Interviewer: An aromatic landmark, a tryptophan just ahead of a pair of cysteines, marks this site on a thioredoxin domain-containing protein from Neoptera.

The target reads: MQRLGIQTVRTSRSLLGSRLYTTAPAQEQVVPAAFKVQDHKDFDERVMNSKVPVIVDFFATWCNPCRMLTPRIETVVAEKQGKILLAKVDIDEHTDLALDYHVGSVPVLIAMKDGKVLERIVGLQDTDKLRQFVNKYAE

The 72-residue starting minibinder reads: GPWWAALSDEEFREFGLNLMIFYRRAKRRPRPDRRLLRRIETILEQMAEDRRPGDEFDELLRDFVREIEAAQ

Predicted starting complex, target first:
Amino acid sequence: MQRLGIQTVRTSRSLLGSRLYTTAPAQEQVVPAAFKVQDHKDFDERVMNSKVPVIVDFFATWCNPCRMLTPRIETVVAEKQGKILLAKVDIDEHTDLALDYHVGSVPVLIAMKDGKVLERIVGLQDTDKLRQFVNKYAE
Amino acid sequence: GPWWAALSDEEFREFGLNLMIFYRRAKRRPRPDRRLLRRIETILEQMAEDRRPGDEFDELLRDFVREIEAAQ
């Protein structure tokens, strides 16, 4: 047991100063607001039961517009600092989810809250349109 | 009715083409999910029932479904 830190060095200012430094804005690199769905249980826990709205990005690796859209929506969602999340669903890995949500093409973005679909948009969108879409649902 | 039936002609073709690609990729996986494959097959079979004579996509879809049925 190292008693030195507990008993010998108790000056309130020093301890607070140290702790303030350890809270350096990790957020700057923080918790990513975006994640790739691993399985149906992951979707249930992280999308259906999410405390905040979620944008679901249905994509495929063979989909060239998806390669342009996904970085744009990732950037826009990151700007919201956790007020809205991005769930990325590869339709080759999770075709059953794509069919459940009536995804007939890629890319498709679906805004969801409280387990319900709020809106969907189809196809490639520029970043300004994505901000308008996300701002509608990010609080 | 089925949700894909309400798609425009362009959306219907795009969905059907993507679903065919999907089926091929899912079938080639080392351990194919037979329940998922059957679900996709059912959708494609239902879509093919609405054939439009002379439509190039409808002919492609019908040929694909025949290929599926011949392999069963």

What are we looking at?

Designer: That tryptophan is the target's W62, beside a stretch from I91 to G104 that mixes hydrophobic and acidic residues. Every structure here is a computer model, and every outcome a prediction drawn from it. Each round builds on the best design so far, the reference.

Interviewer: Following W3L, how does the binder compare with the reference?

Designer: It is predicted to bind worse. The binder's W3, in the opening loop, rests against target H102. With leucine the model cannot place the binder reliably, so perhaps the broad ring is needed.

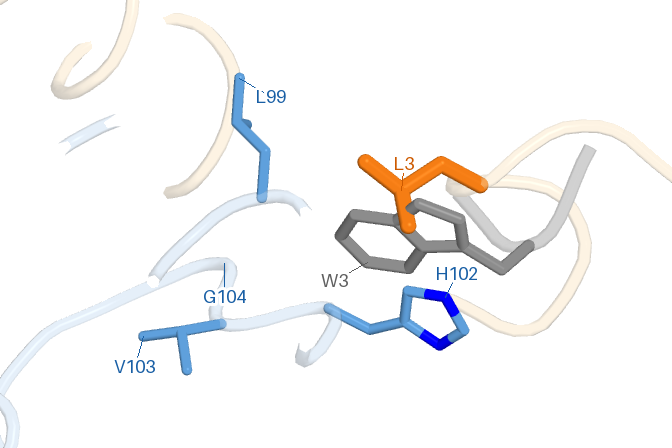
W3L overlaid on the earlier pose, with the old side chain gray, the new one orange, and target L99, H102, V103 and G104 blue. Here and below, any dashes link polar atoms that lie close in one sampled model; the description keeps to bonds found in a majority of the models.

Interviewer: Is R25Q likely to reinforce the interaction?

Designer: No, likely to undermine it. In the binder's first helix, R25 lies against target W62 and forms a salt bridge with D92. Neutral glutamine cannot pair charges, a plausible cause, though its pose is uncertain.

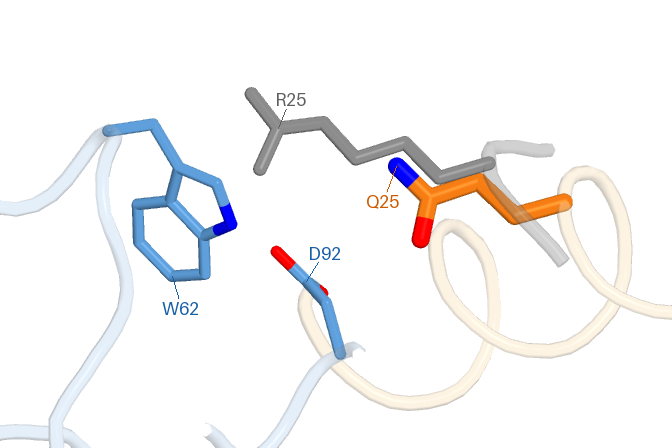
R25Q near target W62 and D92.

Interviewer: With L7M, would the binder hold on more firmly?

Designer: Yes, the model says more firmly. Neither residue at this loop position keeps a steady touch on the target, so contacts don't explain the gain. M7 joins the reference.

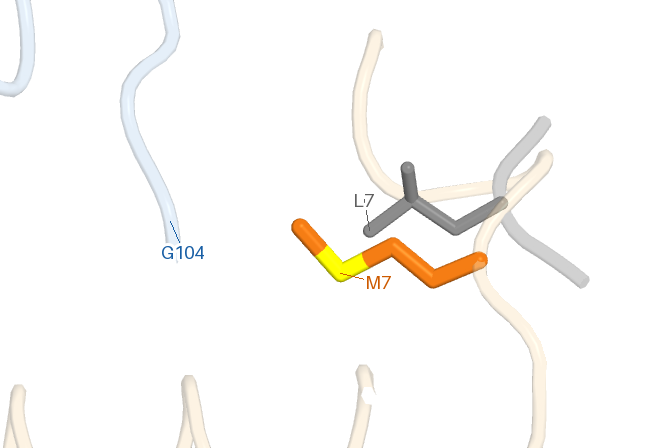
L7M near target G104.

Interviewer: If we make E14H, do we lose affinity?

Designer: Yes, predicted affinity falls sharply. E14, in the first helix, sits against target S105 in this reference. The histidine variant has no dependable pose, leaving the cause unclear.

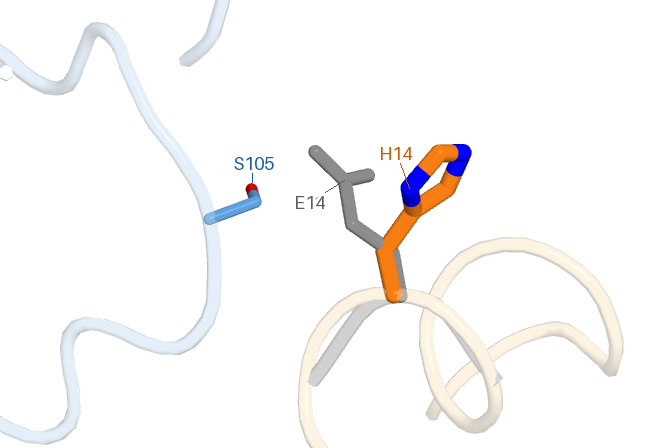
E14H overlaid on the earlier pose, near target S105.

Interviewer: Suppose I'm ordering R39A. Better or worse?

Designer: Far worse, by prediction. From the binder's second helix, R39 hydrogen-bonds to the backbone of target D96, forms salt bridges with D96 and D100, and leans on L99. Alanine has neither that reach nor that charge, and no clear pose emerges.

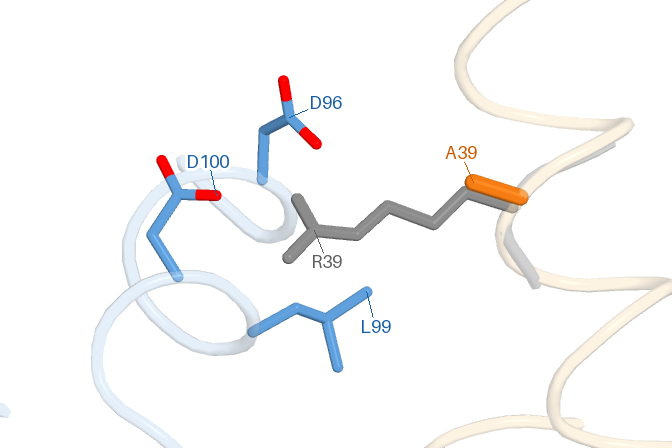
R39A overlaid on the earlier pose, with target D96, L99 and D100.

Interviewer: How does W3L compare now that the reference carries M7?

Designer: It is predicted to bind far worse. Again the ring against target H102 goes, and the placement becomes unreliable. Losing in both backgrounds suggests hydrophobicity alone is not enough here.

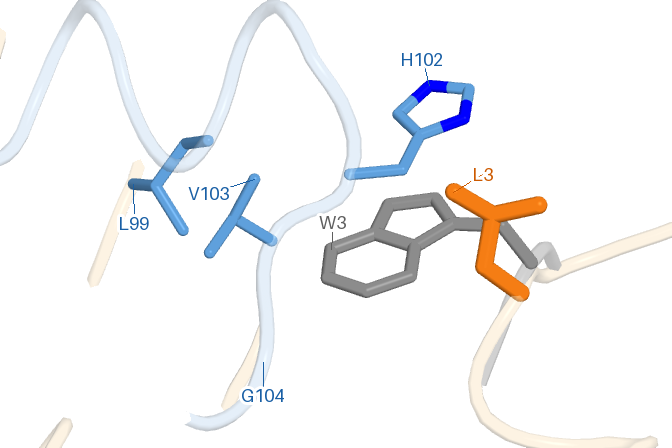
W3L overlaid on the earlier pose, with target L99, H102, V103 and G104.

Interviewer: Is R39Y likely to strengthen the interaction?

Designer: No, likely to weaken it greatly, with no trustworthy pose. Tyrosine offers bulk and a hydroxyl but, like alanine, no positive charge. I infer that target D96 and D100 favor a long, positive side chain.

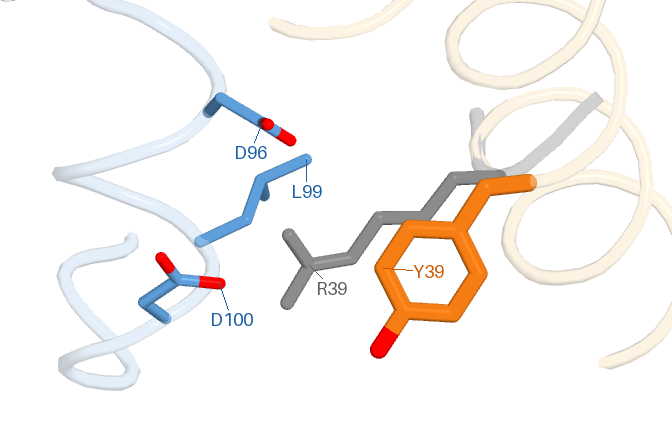
R39Y overlaid on the earlier pose, with target D96, L99 and D100.

Interviewer: Would F22Q give a firmer hold?

Designer: Yes, a much firmer one in the model. The binder's F22, in the first helix, presses on target I91. Glutamine instead sits against D92 and hydrogen-bonds to it, while the binder's W3 picks up target L99. An amide probably suits that carboxylate better than a nonpolar ring does. Q22 is carried forward.

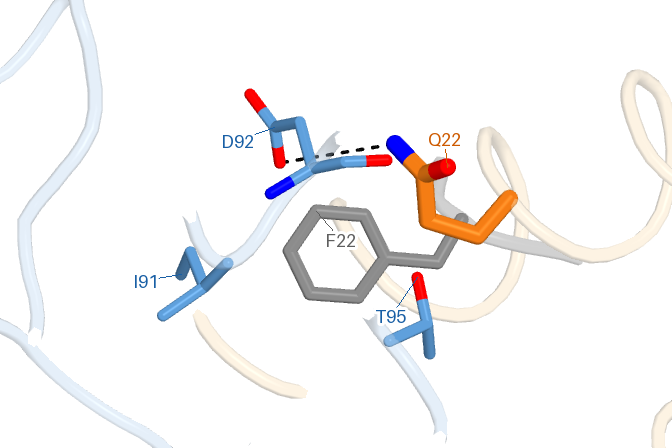
F22Q with target I91, D92 and T95.

Interviewer: If we make N18W and R51G together, do we lose affinity?

Designer: Yes, predicted affinity drops steeply. N18, in the binder's first helix, only grazes target W62, I91 and D92, and R51 sits in a loop with no lasting target contact. The variant's placement is unreliable, and this round cannot separate the swaps.

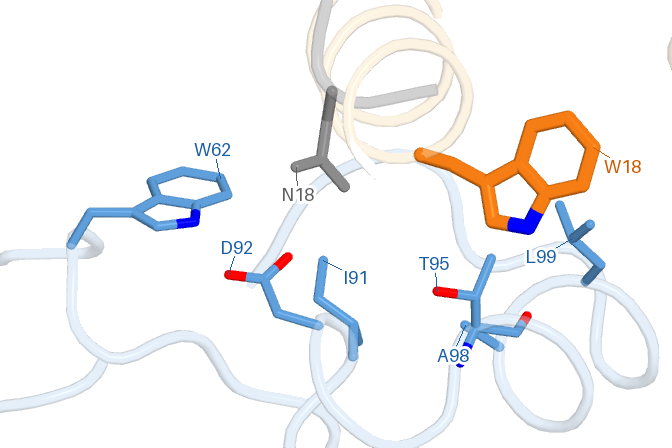
N18W overlaid on the earlier pose, with target W62, I91, D92, T95, A98 and L99.

Interviewer: And if I order N18W with L60M, better or worse?

Designer: Better, by prediction, and both enter the reference. Where asparagine only grazes, W18 covers target I91 and T95 and hydrogen-bonds to D92, chemistry that suits a large ring with a polar NH. The binder's Q22 stops packing against D92 but gains a hydrogen bond to T95. Position 60, in the third helix, has no steady target contact either way. Neither swap is tested alone, so the credit stays with the pair. Since W18 can fit, suspicion for the previous round shifts to R51G, which may loosen its loop.

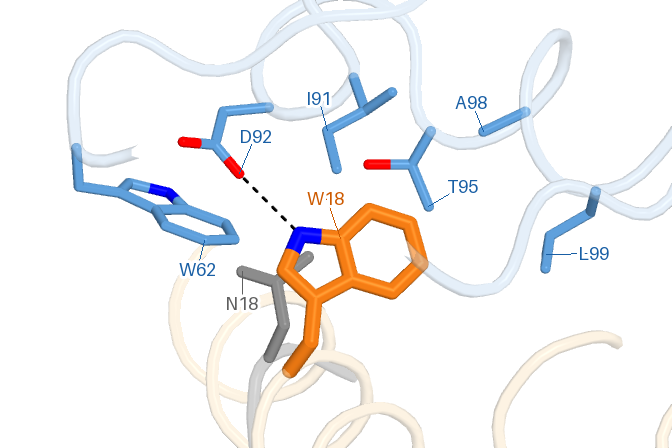
N18W with target W62, I91, D92, T95, A98 and L99.

Interviewer: Following E14H with Q46E, how does the binder compare?

Designer: It is predicted to bind comparably, so the reference stands. E14 by now has no regular target contact. H14 reaches target W62 without evident benefit, and position 46, in the second helix, engages nothing steadily before or after.

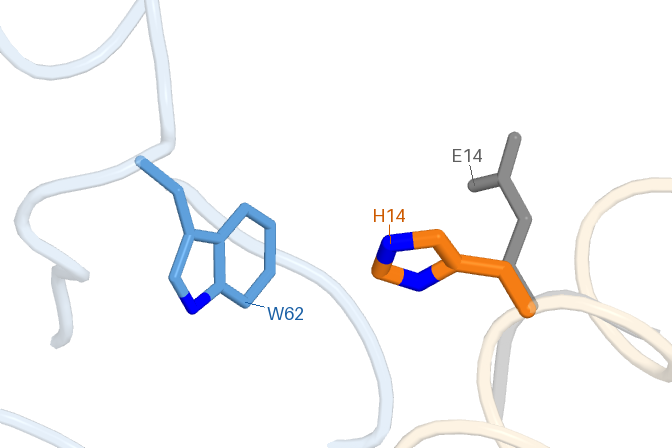
E14H near target W62.

Interviewer: Is D9E likely to reinforce the interaction?

Designer: No, likely to leave it as is. The swap lengthens an acidic side chain in the first helix, and neither version holds on to the target.

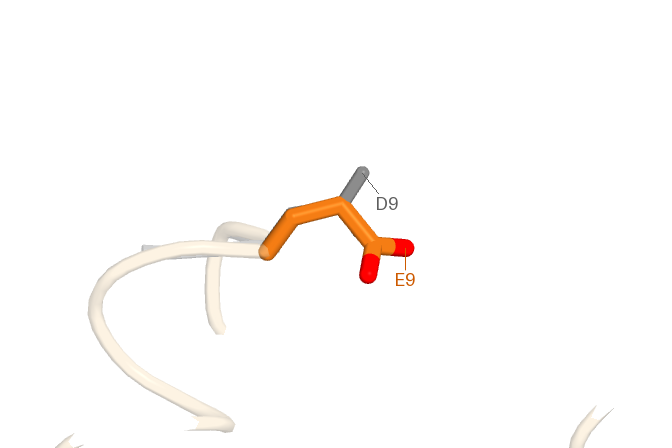
D9E, with no target residue close enough to show.

Interviewer: Would E14H alone make this reference hold more firmly?

Designer: No, about as firmly as before, the model says. Neither residue makes a stable target contact, so the touch on W62 doesn't recur. The earlier penalty may belong to a background where E14 still meets target S105.

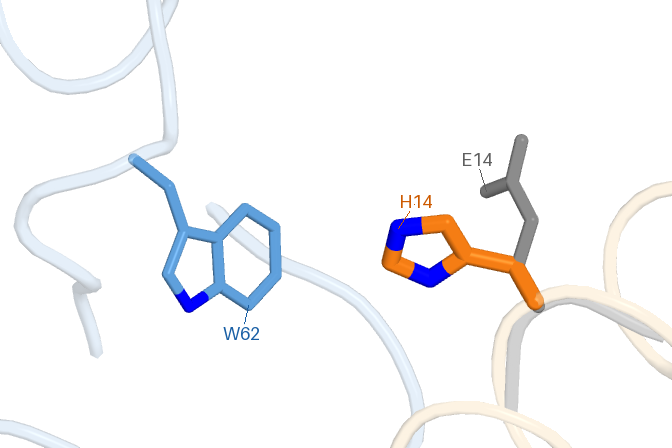
E14H on its own, near target W62.

Interviewer: If we make D55P, do we lose affinity?

Designer: Yes, predicted affinity falls a long way, and the pose becomes uncertain. D55 sits in a binder loop without steady target contact. Proline restricts the backbone and removes a charge, so it may disturb how the helices are arranged.

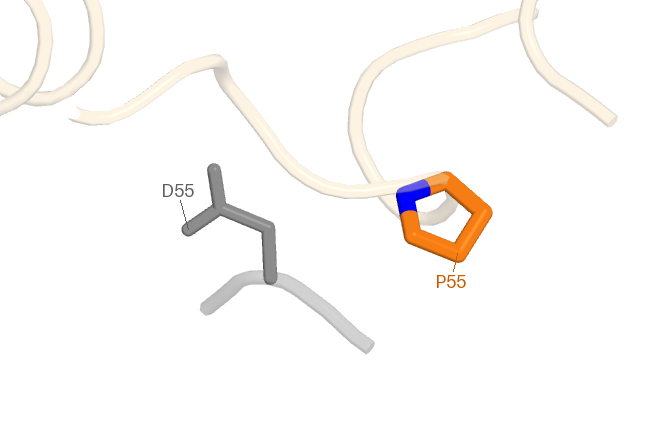
D55P overlaid on the earlier pose, with no target residue close enough to show.

Interviewer: Say I order F15V. Does it bind better or worse?

Designer: Worse, by prediction. From the binder's first helix, F15 spans target L99 and G104. Valine keeps only G104, which the binder's W18 now also touches. The shorter side chain apparently leaves hydrophobic L99 less well covered.

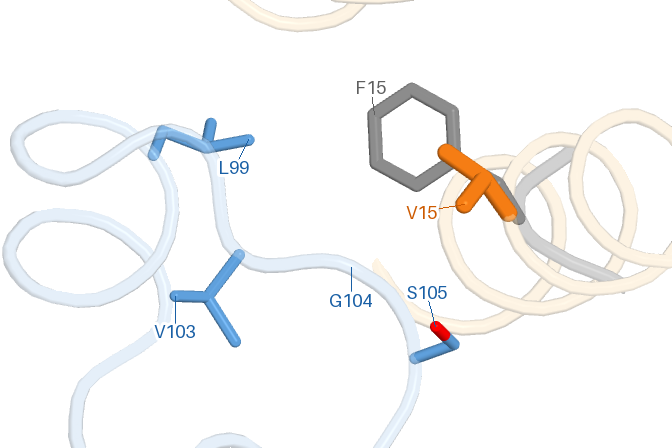
F15V with target L99, V103, G104 and S105.

Interviewer: Following G1P with E14H, how does the binder compare?

Designer: Predicted binding is comparable. Neither the binder's first residue nor position 14 has a persistent target contact, before or after, and the reference is unchanged.

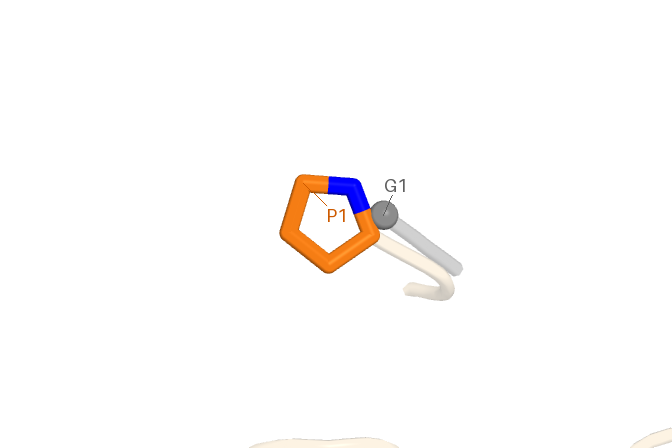
G1P, with no target residue close enough to show.

Interviewer: Is W4F likely to reinforce the interaction?

Designer: No, likely to undermine it badly. Neither residue at this loop position steadily touches the target, yet the binder adopts a different pose. W4 may brace the loop that presents W3, but target contacts give no answer.

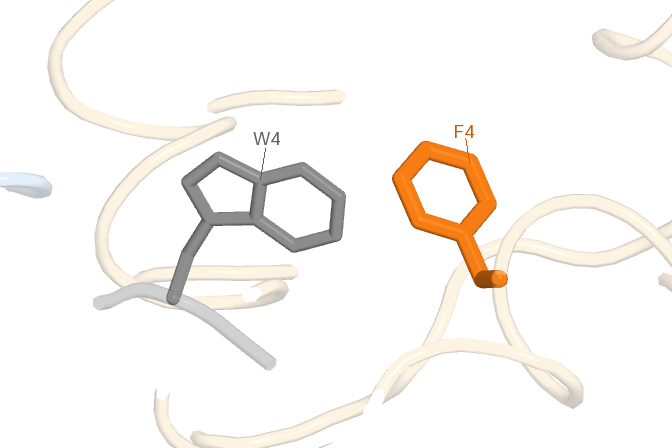
W4F with the old binder overlaid on the new pose, and no target residue close enough to show.

Interviewer: Which design comes out best overall?

Designer: The one carrying L7M, N18W, F22Q and L60M. It is predicted to bind far better than the start, with a confidently modeled interface.

Its sequence is: GPWWAAMSDEEFREFGLWLMIQYRRAKRRPRPDRRLLRRIETILEQMAEDRRPGDEFDEMLRDFVREIEAAQ

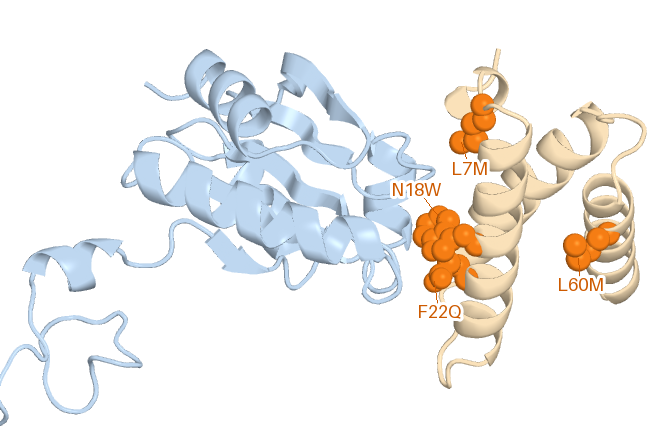
The final complex, with the target pale blue, the binder pale orange, and side chains that differ from the start as orange spheres.

Interviewer: So what does this target want from a binder?

Designer: The predictions favor large hydrophobic side chains around target L99. The binder's W3 covers it along with H102, V103 and G104, F15 bridges it to G104, and I43 adds packing, while L36 lies on neighboring T95 and D96.

The acidic residues favor polar partners. The binder's R39 bonds to the backbone of target D96 and pairs its charge with D100. Q22 hydrogen-bonds to target D92 and T95, and W18, which arrives together with M60, bonds to D92 while covering I91 and T95.

The predictions argue against shrinking the binder's rings at 3 and 15 or removing the charge at 39. R25Q also loses early on, although R25 is not among the final contacts. Finally, a position without target contacts is not automatically free to change: they favor keeping W4 and keeping proline out of position 55.